The target is phosphocarrier protein HPr from Paenibacillus: MRVHDVTVPEDLQPDHLQRIAQQASQFRSDIKIKFENERIQLDAKSLLGMMMLPLRRGTRVTVLAQGNDEEEALERIASLLERQEWRS

The starting antibody Fv, with each chain numbered sequentially, is: VH: QVQLVQSGAEVKKPGASVKVSCKGSGYTFTDHLMHWVRQAPGQRLEWIGEISPSYGAPYYNQKFKGRVTLTVDISASTAYMELSSLRSEDTAVYYCARYLADDDGGLALDVWGQGTLVTVSS VL: DVVMTQSPLSLPVTPGEPASISCRSSQSLLGDSGTNLFNWYLQKPGQSPQLLIYGASNRFSGVPDRFSGSGSGTDFTLKISRVEAEDVGVYYCMQSFGYPYTFGQGTKVEIK

Predicted structure:
């Protein structure tokens, strides 16, 4: 299992959340997004799961990946949460 | 059968508050976000906000920030919308609507409540 | 906010004839995933809105096959191949690409 802490730089829009779920689904690893100071984990592969909590600017989360491709999965999903290209 | 049943019509004076309820049945309440939308007479539909029933976490249209509060009661399978500091411009039919997040990429409002008329008059 | 512009705003039809409604958005609704985050709703007289089309072209469950949606990016079309009396009402487009979600003005379809 690999983990990575992320602070969300901008409010993630519905389009970006959909992209995260789609990208996460391309990996074999189990991928969870855990909210800091909460016992809540979201399944990154579930579009509904990704929509369950608004990922506002400044939200602190931990990405957890476990499986054969966990390192690549972690890098990809963490990058999507941190990146600034959501407007395109 | 998936169904959203809203509380009855309300008549309010300017400056008052209103709380509209929306009871879901026929589905797992915590598996779908609840959205709120209003329609003033002769006007287009206007999105108010959304709430996650699992976490009680709302997201609001900035237009209503500070006046709207979205809450849920999971044990009653009921969502609530409270709007404060009412003005005549808030006269509208208020709808709750269930969120569809389809794995094929659809993001839509698939089941709607019957609507609640809120009338604000002096 | 994304502005959604419908045309026409009023569409009188004869039963059995086709109908077409346009919606234009102020920005592209084509998501990075390749899906258009765009929907069509019908509000029949005295009823709440009901979902017709999601993802620009996907017919929602129970919606008759005479309804079809097309378009991508900024230009979207709803077609009814043969209008029936039960199809009267106001049709709304909606974008779900970004917050706040926004709707078009509505197109009132009525029997002439």
């Amino acid at each position: 299992m690999r983990v990575h802490d992320v602070t969300v730089p901008e409010d993630l829009q519905p389009d970006h959340l959909q992209r995260i779920a789609q990208q996460a689904s391309q990996f074999r690893s189990d991928i969870k997004i855990k909210f800091e100071n909460e016992r809540i984990q979201l399944d990154a592969k579930s579009l509904l799961g990704m929509m369950m909590l608004p990922l506002r600017r400044g939200t602190r989360v931990t990405v957890l990946a476990q499986g054969n491709d966990e390192e690549e999965a972690l890098e990809r999903i963490a990058s999507l949460l941190e990146r600034q290209e959501w407007r395109s | 059968q998936v169904q959203l049943v809203q509380s009855g019509a309300e008549v309010k004076k300017p400056g008052a508050s209103v709380k509209v309820s929306c009871k879901g049945s026929g589905y797992t309440f915590t598996d779908h976000l609840m959205h709120w939308v209003r329609q003033a007479p002769g006007q287009r539909l206007e999105w108010i906000g959304e709430i996650s029933p699992s976490y009680g976490a709302p997201y609001y249209n900035q237009k209503f920030k500070g006046r709207v509060t979205l809450t849920v009661d999971i044990s009653a399978s009921t969502a609530y919308m409270e709007l404060s500091s009412l003005r005549s411009e808030d006269t509208a039919v208020y709808y709750c609507a269930r969120y569809l997040a389809d794995d094929d990429g659809g993001l839509a409002l698939d089941v709607w409540g019957q609507g609640t008329l809120v009338t604000v008059s002096s | 906010d994304v502005v959604m512009t419908q045309s026409p705003l009023s569409l009188p039809v004869t039963p059995g004839e086709p109908a077409s409604i346009s919606c234009r958005s102020s920005q592209s609704l084509l998501g990075d995933s390749g899906t258009n985050l765009f929907n069509w709703y019908l509000q029949k007289p005295g009823q709440s809105p009901q979902l017709l089309i999601y993802g620009a072209s996907n017919r929602f469950s129970g919606v008759p096959d005479r309804f079809s949606g097309s378009g991508s990016g900024t230009d979207f079309t709803l077609k009814i191949s043969r209008v029936e009396a039960e199809d009267v009402g106001v049709y709304y487009c909606m974008q779900s690409f970004g917050y706040p979600y926004t709707f078009g003005q509505g197109t009132k379809v009525e029997i002439k």

All structures and binding outcomes here are computed predictions, with no experimental measurements behind them.

## Variant 1

Do light S96R and light G98D together favour or disfavour binding?

Result: They disfavour predicted binding, so the starting design stays. Both original CDR-L3 residues graze target P14, and the glycine also grazes target Q13. The variant cannot be placed reliably on the target. Larger, charged side chains may crowd the loop, but neither mutation can be singled out.

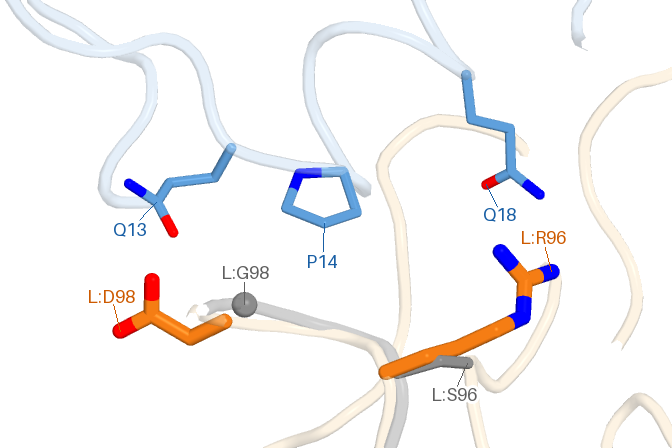
Light S96R and G98D are overlaid on the earlier pose near target Q13, P14 and Q18, with old side chains gray, new ones orange and target residues blue. These views use one predicted model apiece and draw its polar contacts as dashes; some don't hold up in repeat predictions, and the text doesn't count them.

## Variant 2

How does predicted affinity change with heavy L33F and light S33L?

Result: Predicted affinity falls, and both are dropped. Heavy L33 in CDR-H1 rests against target M51 and M52, while light S33 in CDR-L1 hydrogen-bonds to target Q18. No dependable pose emerges. A rigid ring may fit the methionines poorly, and a leucine side chain cannot supply serine's hydrogen bond.

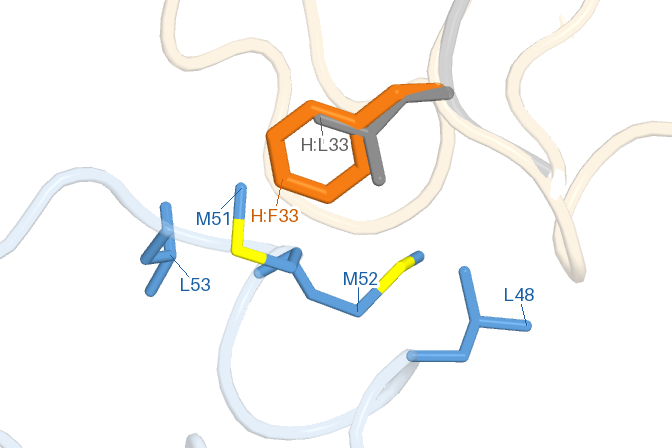
Heavy L33F is overlaid on the earlier pose beside target M51 and M52.

## Variant 3

Would the antibody bind better or worse after heavy L107F?

Result: Worse, by prediction, so leucine stays. This CDR-H3 residue nestles against target P14 and L47, and with phenylalanine the binding pose is uncertain. Both side chains are hydrophobic, which suggests a problem of size or shape.

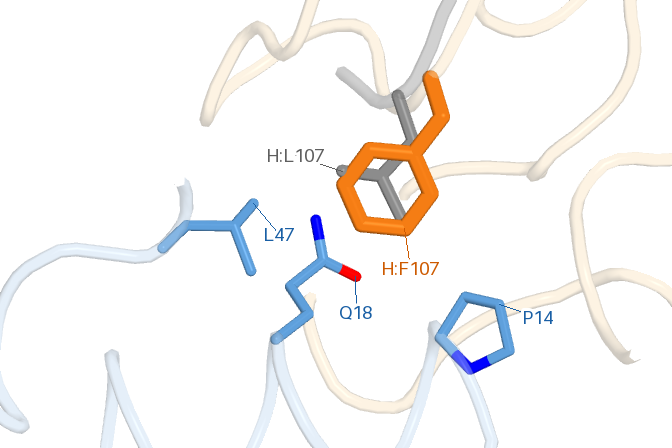
Heavy L107F appears with target P14, Q18 and L47.

## Variant 4

Suppose heavy S54L and light G98E are swapped in. Is that an upgrade for binding?

Result: Yes, a predicted upgrade, and this becomes the best design so far. In CDR-H2, heavy S54 only brushes target M52, whereas leucine packs against target L42. Neighbouring heavy Y55 gains contact with target F35. Light E98 lies against target Q13, which glycine hardly reaches. Fuller packing probably helps, though either mutation could be responsible.

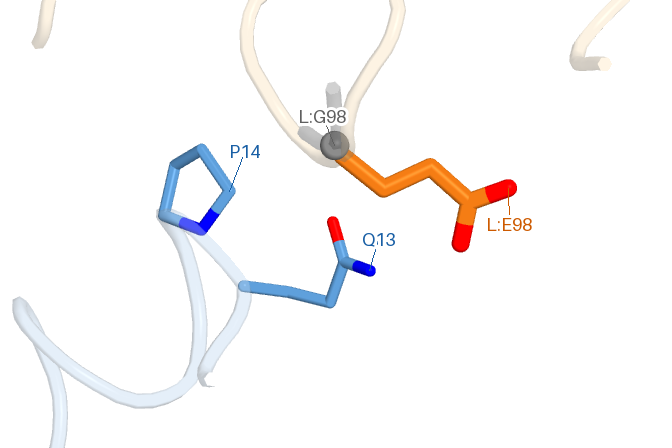
Light G98E appears with target Q13 and P14.

## Variant 5

Is the variant with heavy L33Y and light Y99F worth pursuing for binding?

Result: No, it is predicted to bind far worse and is set aside. Beforehand, heavy L33 meets target M51 and M52, while light Y99 in CDR-L3 touches target P14 and makes a backbone hydrogen bond to target Q13. Afterwards there is no reliable pose. A ring at heavy 33 again accompanies a loss, making it a suspect.

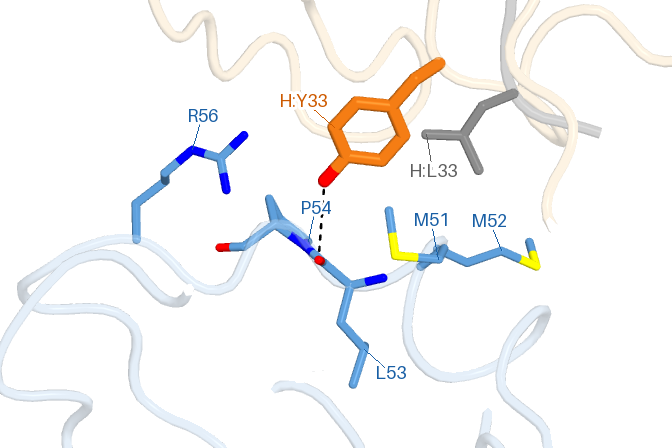
Heavy L33Y appears with target M51, M52 and L53.

## Variant 6

Do heavy Y99F and light Y99F give stronger binding than the best design so far?

Result: No, predicted binding roughly matches it, and both tyrosines stay. Heavy F99 in CDR-H3 still meets target M51, and light F99 keeps its contacts with target Q13 and P14. Both hydroxyls seem dispensable, which points to heavy L33Y as the likelier cause of the previous loss.

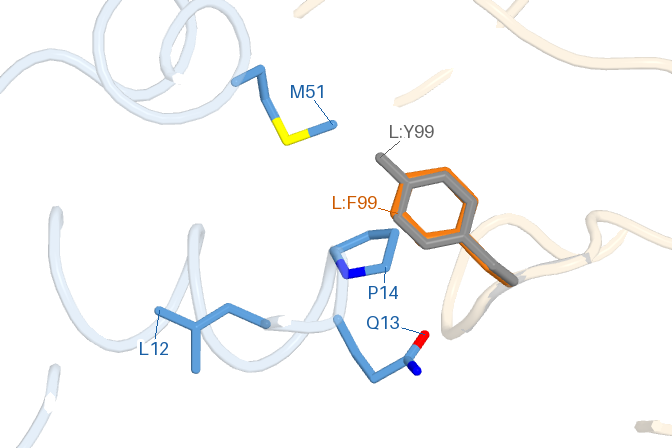
Light Y99F appears with target L12, Q13, P14 and M51.

## Variant 7

Do heavy H32I and heavy L33I favour or disfavour binding?

Result: They strongly favour predicted binding, and both are carried forward. Their own contacts hardly change: heavy 32 still skims target M52, and heavy 33 still meets target M51 and M52. In CDR-H3, however, heavy D103 gains packing and a hydrogen bond with target S46, and heavy Y99 replaces heavy A101 against target L48. The branched isoleucines may help that loop settle, but their contributions cannot be separated.

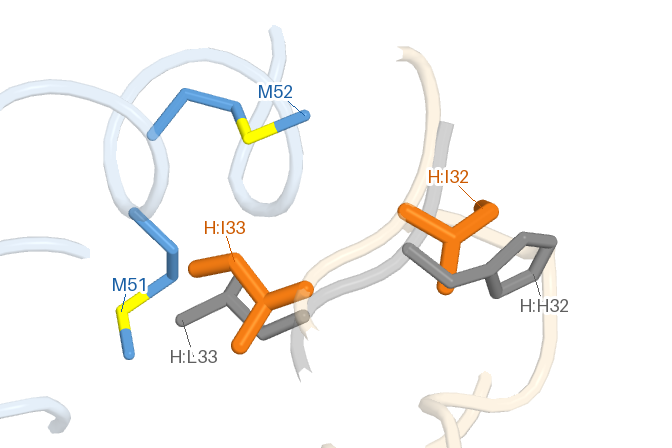
Heavy H32I and L33I appear with target M51 and M52.

## Variant 8

What happens to predicted affinity with heavy Y55W and light S33L?

Result: Predicted affinity falls, so neither is kept. Tryptophan retains tyrosine's contacts with target F35, E38, M52, L53 and P54 and adds target L42, but heavy A57 loses touch with target P54. Light L33 still meets target Q22 but lacks serine's hydrogen bond to target Q18. Either loss might outweigh the added contact.

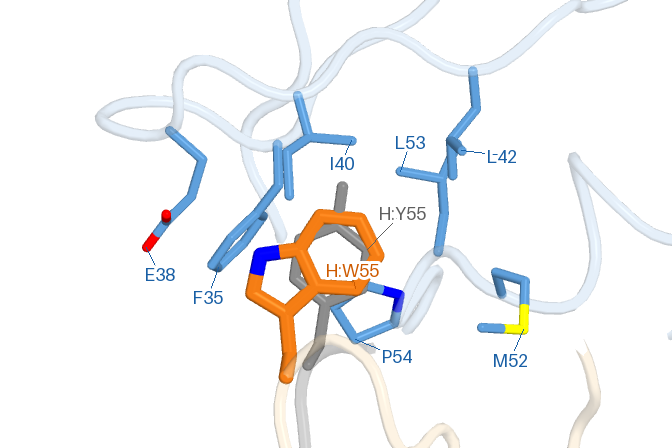
Heavy Y55W appears with target F35, E38, L42, M52 and P54.

## Variant 9

Would binding be better or worse after light F60L?

Result: Better, by prediction, and the mutation joins the best design so far. Neither phenylalanine nor leucine at this CDR-L2 position touches the target consistently, so the contacts do not explain the gain.

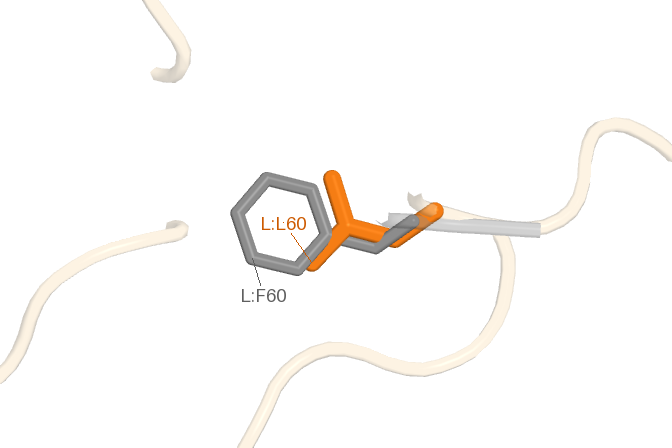
Light F60L appears with no target residue near enough to draw.

## Variant 10

Suppose heavy D103E and light Y101F go in. Would that be an upgrade?

Result: No, a predicted downgrade, and both are dropped. Like aspartate, heavy E103 hydrogen-bonds to target S46 and the backbone of target L47 and L48, and it adds packing against that last residue. Light 101 in CDR-L3 stays against target P14, while heavy L54 loses contact with target M52. The longer acid or the missing hydroxyl may be costly, but the contacts do not settle which.

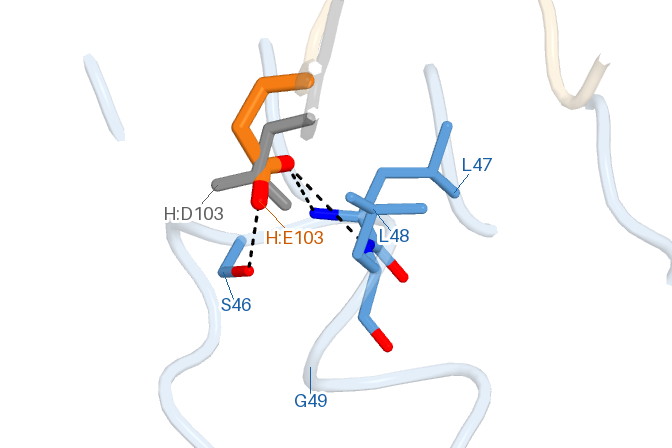
Heavy D103E appears with target S46, L47, L48 and G49.

## Variant 11

Is the heavy D102T variant worth pursuing?

Result: Not for binding, which is predicted to be about unchanged, so aspartate stays. Either residue at this CDR-H3 position merely brushes target L48, and the charge appears to matter little.

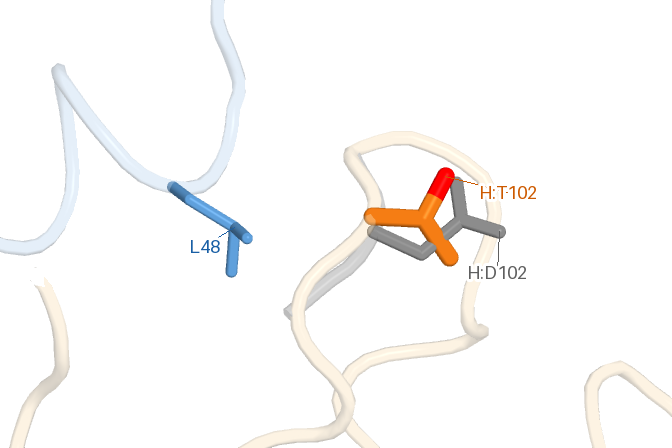
Heavy D102T appears with target L48.

## Variant 12

Does light T35S bring stronger binding than the best design so far?

Result: No, modelled binding is similar, and threonine stays. This CDR-L1 residue scarcely reaches target Q18 before or after, so its methyl group probably contributes little.

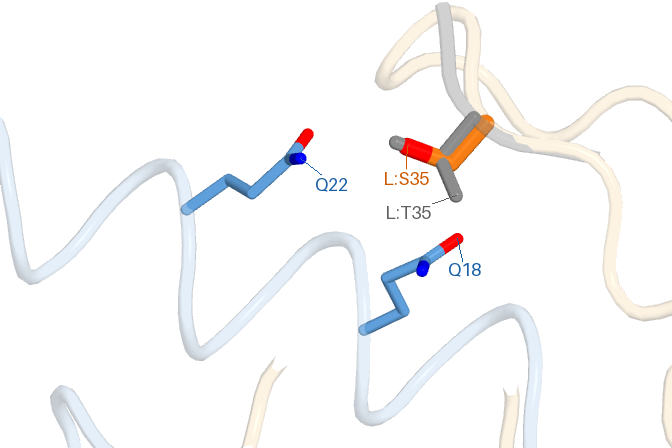
Light T35S appears with target Q18 and Q22.

## Variant 13

Is binding favoured or disfavoured by heavy Y55H with light G31N?

Result: Predicted binding is strongly disfavoured, and neither is kept. Heavy Y55 spreads across target F35, E38, L42, M52, L53 and P54, whereas histidine only grazes target E38 and M52. Packing also disappears between heavy L54 and target M52, and between light D32 and target R19. In CDR-L1, light N31 turns a faint contact with target Q18 into a hydrogen bond. That seems too little to offset a smaller, more polar ring on a largely hydrophobic patch.

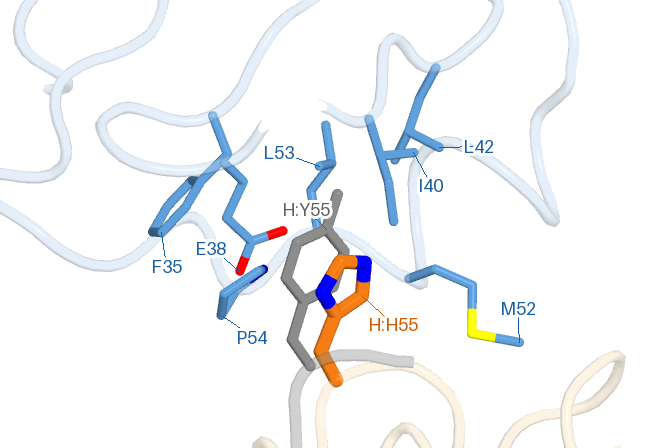
Heavy Y55H appears with target F35, E38, L42, M52 and P54.

## Variant 14

How does predicted affinity respond to heavy L54M and light E98Q?

Result: Predicted affinity holds about steady, and the best design so far stands. Methionine covers target I40, L42 and M52 as leucine does, and glutamine rests on target Q13 as glutamate does. Heavy 54 apparently accepts either hydrophobic residue, and light 98 seems not to need a charge.

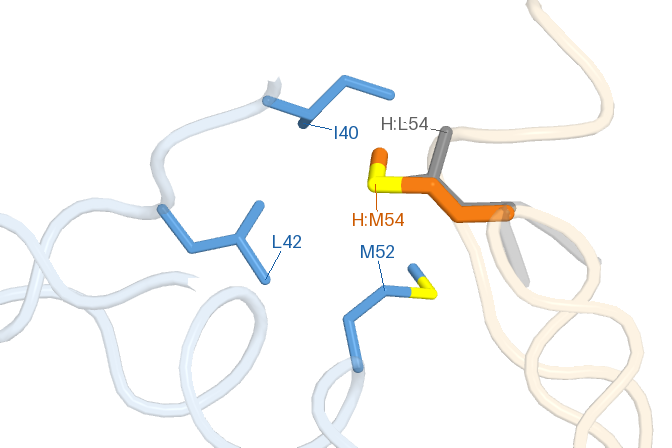
Heavy L54M appears with target I40, L42 and M52.

## Variant 15

Would the antibody bind better or worse with heavy D102L and light Y101I?

Result: Far worse, by prediction, so both are discarded. Heavy D102 only skims target L48, while light Y101 lies against target P14. The variant has no trustworthy pose. Aromatic rings pack well on proline and heavy 102 tolerates threonine, so the lost ring is the likelier cause, though the leucine is not cleared.

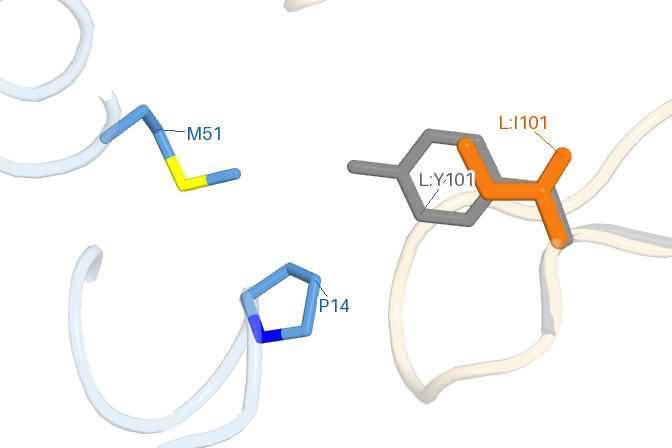
Light Y101I is overlaid on the earlier pose beside target P14 and M51.

## Variant 16

Suppose heavy I33R and light D32E are introduced. Is that an upgrade?

Result: No, the prediction is more of a wash, and neither is adopted. Arginine gives up packing on target M52 but meets target M51 and L55 and hydrogen-bonds to the backbone of target M51 and L53. In CDR-L1, light E32 touches target R19 without aspartate's salt bridge. Heavy Y59 gains packing with target D11 and L55, and light Y99 with the latter. Meanwhile heavy Y55 loses target L42, and heavy P58 loses its backbone hydrogen bond to target R56. Gains and losses plausibly cancel.

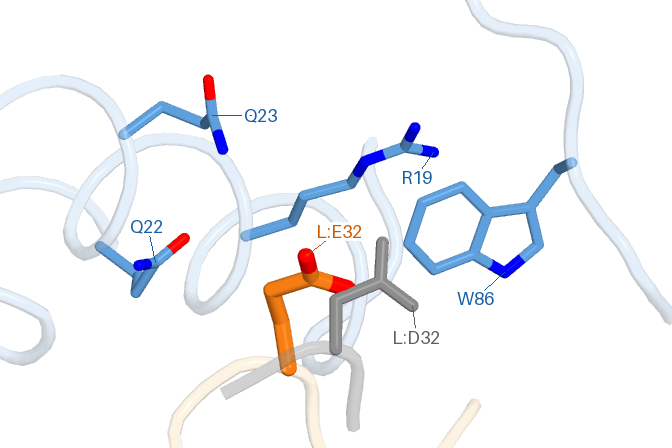
Light D32E appears with target R19, Q22, Q23 and W86.

## The design and its interface

The best design overall is variant 9, which carries heavy H32I, L33I and S54L with light F60L and G98E, and is predicted to bind far better than the start: VH: QVQLVQSGAEVKKPGASVKVSCKGSGYTFTDIIMHWVRQAPGQRLEWIGEISPLYGAPYYNQKFKGRVTLTVDISASTAYMELSSLRSEDTAVYYCARYLADDDGGLALDVWGQGTLVTVSS VL: DVVMTQSPLSLPVTPGEPASISCRSSQSLLGDSGTNLFNWYLQKPGQSPQLLIYGASNRLSGVPDRFSGSGSGTDFTLKISRVEAEDVGVYYCMQSFEYPYTFGQGTKVEIK

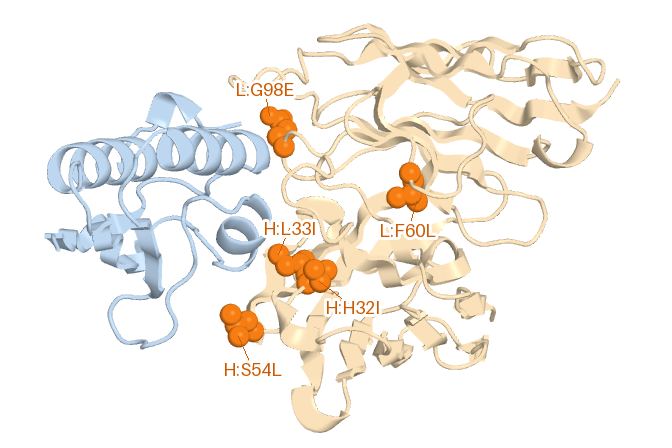
The final complex shows the target in pale blue, the binder in pale orange and side chains that differ from the start as orange spheres.

The predictions favour hydrophobic cover for the target patch around F35, L42, M51 and M52: isoleucine at heavy 33 alongside heavy I32, leucine or methionine at heavy 54, and tyrosine at heavy 55. Target L47, L48 and M51 suit leucine at heavy 107 and an aromatic ring at heavy 99. Target P14 suits rings at light 99 and 101, and target Q13 takes glutamate or glutamine at light 98. Leucine at light 60 helps for reasons unexplained.

The favoured polar contacts include heavy D103 with target S46 and the adjoining backbone, and light D32 with target R19. Hydrogen bonds from heavy S52, heavy Y59 and the light F97 backbone also feature, though no variant tests those positions.

The predictions argue directly against phenylalanine at heavy 107. With less certainty, because the mutations come in pairs, they discourage rings at heavy 33, histidine or tryptophan at heavy 55, leucine at light 33 and removal of the ring at light 101, as well as light S96R with G98D and heavy D103E with light Y101F.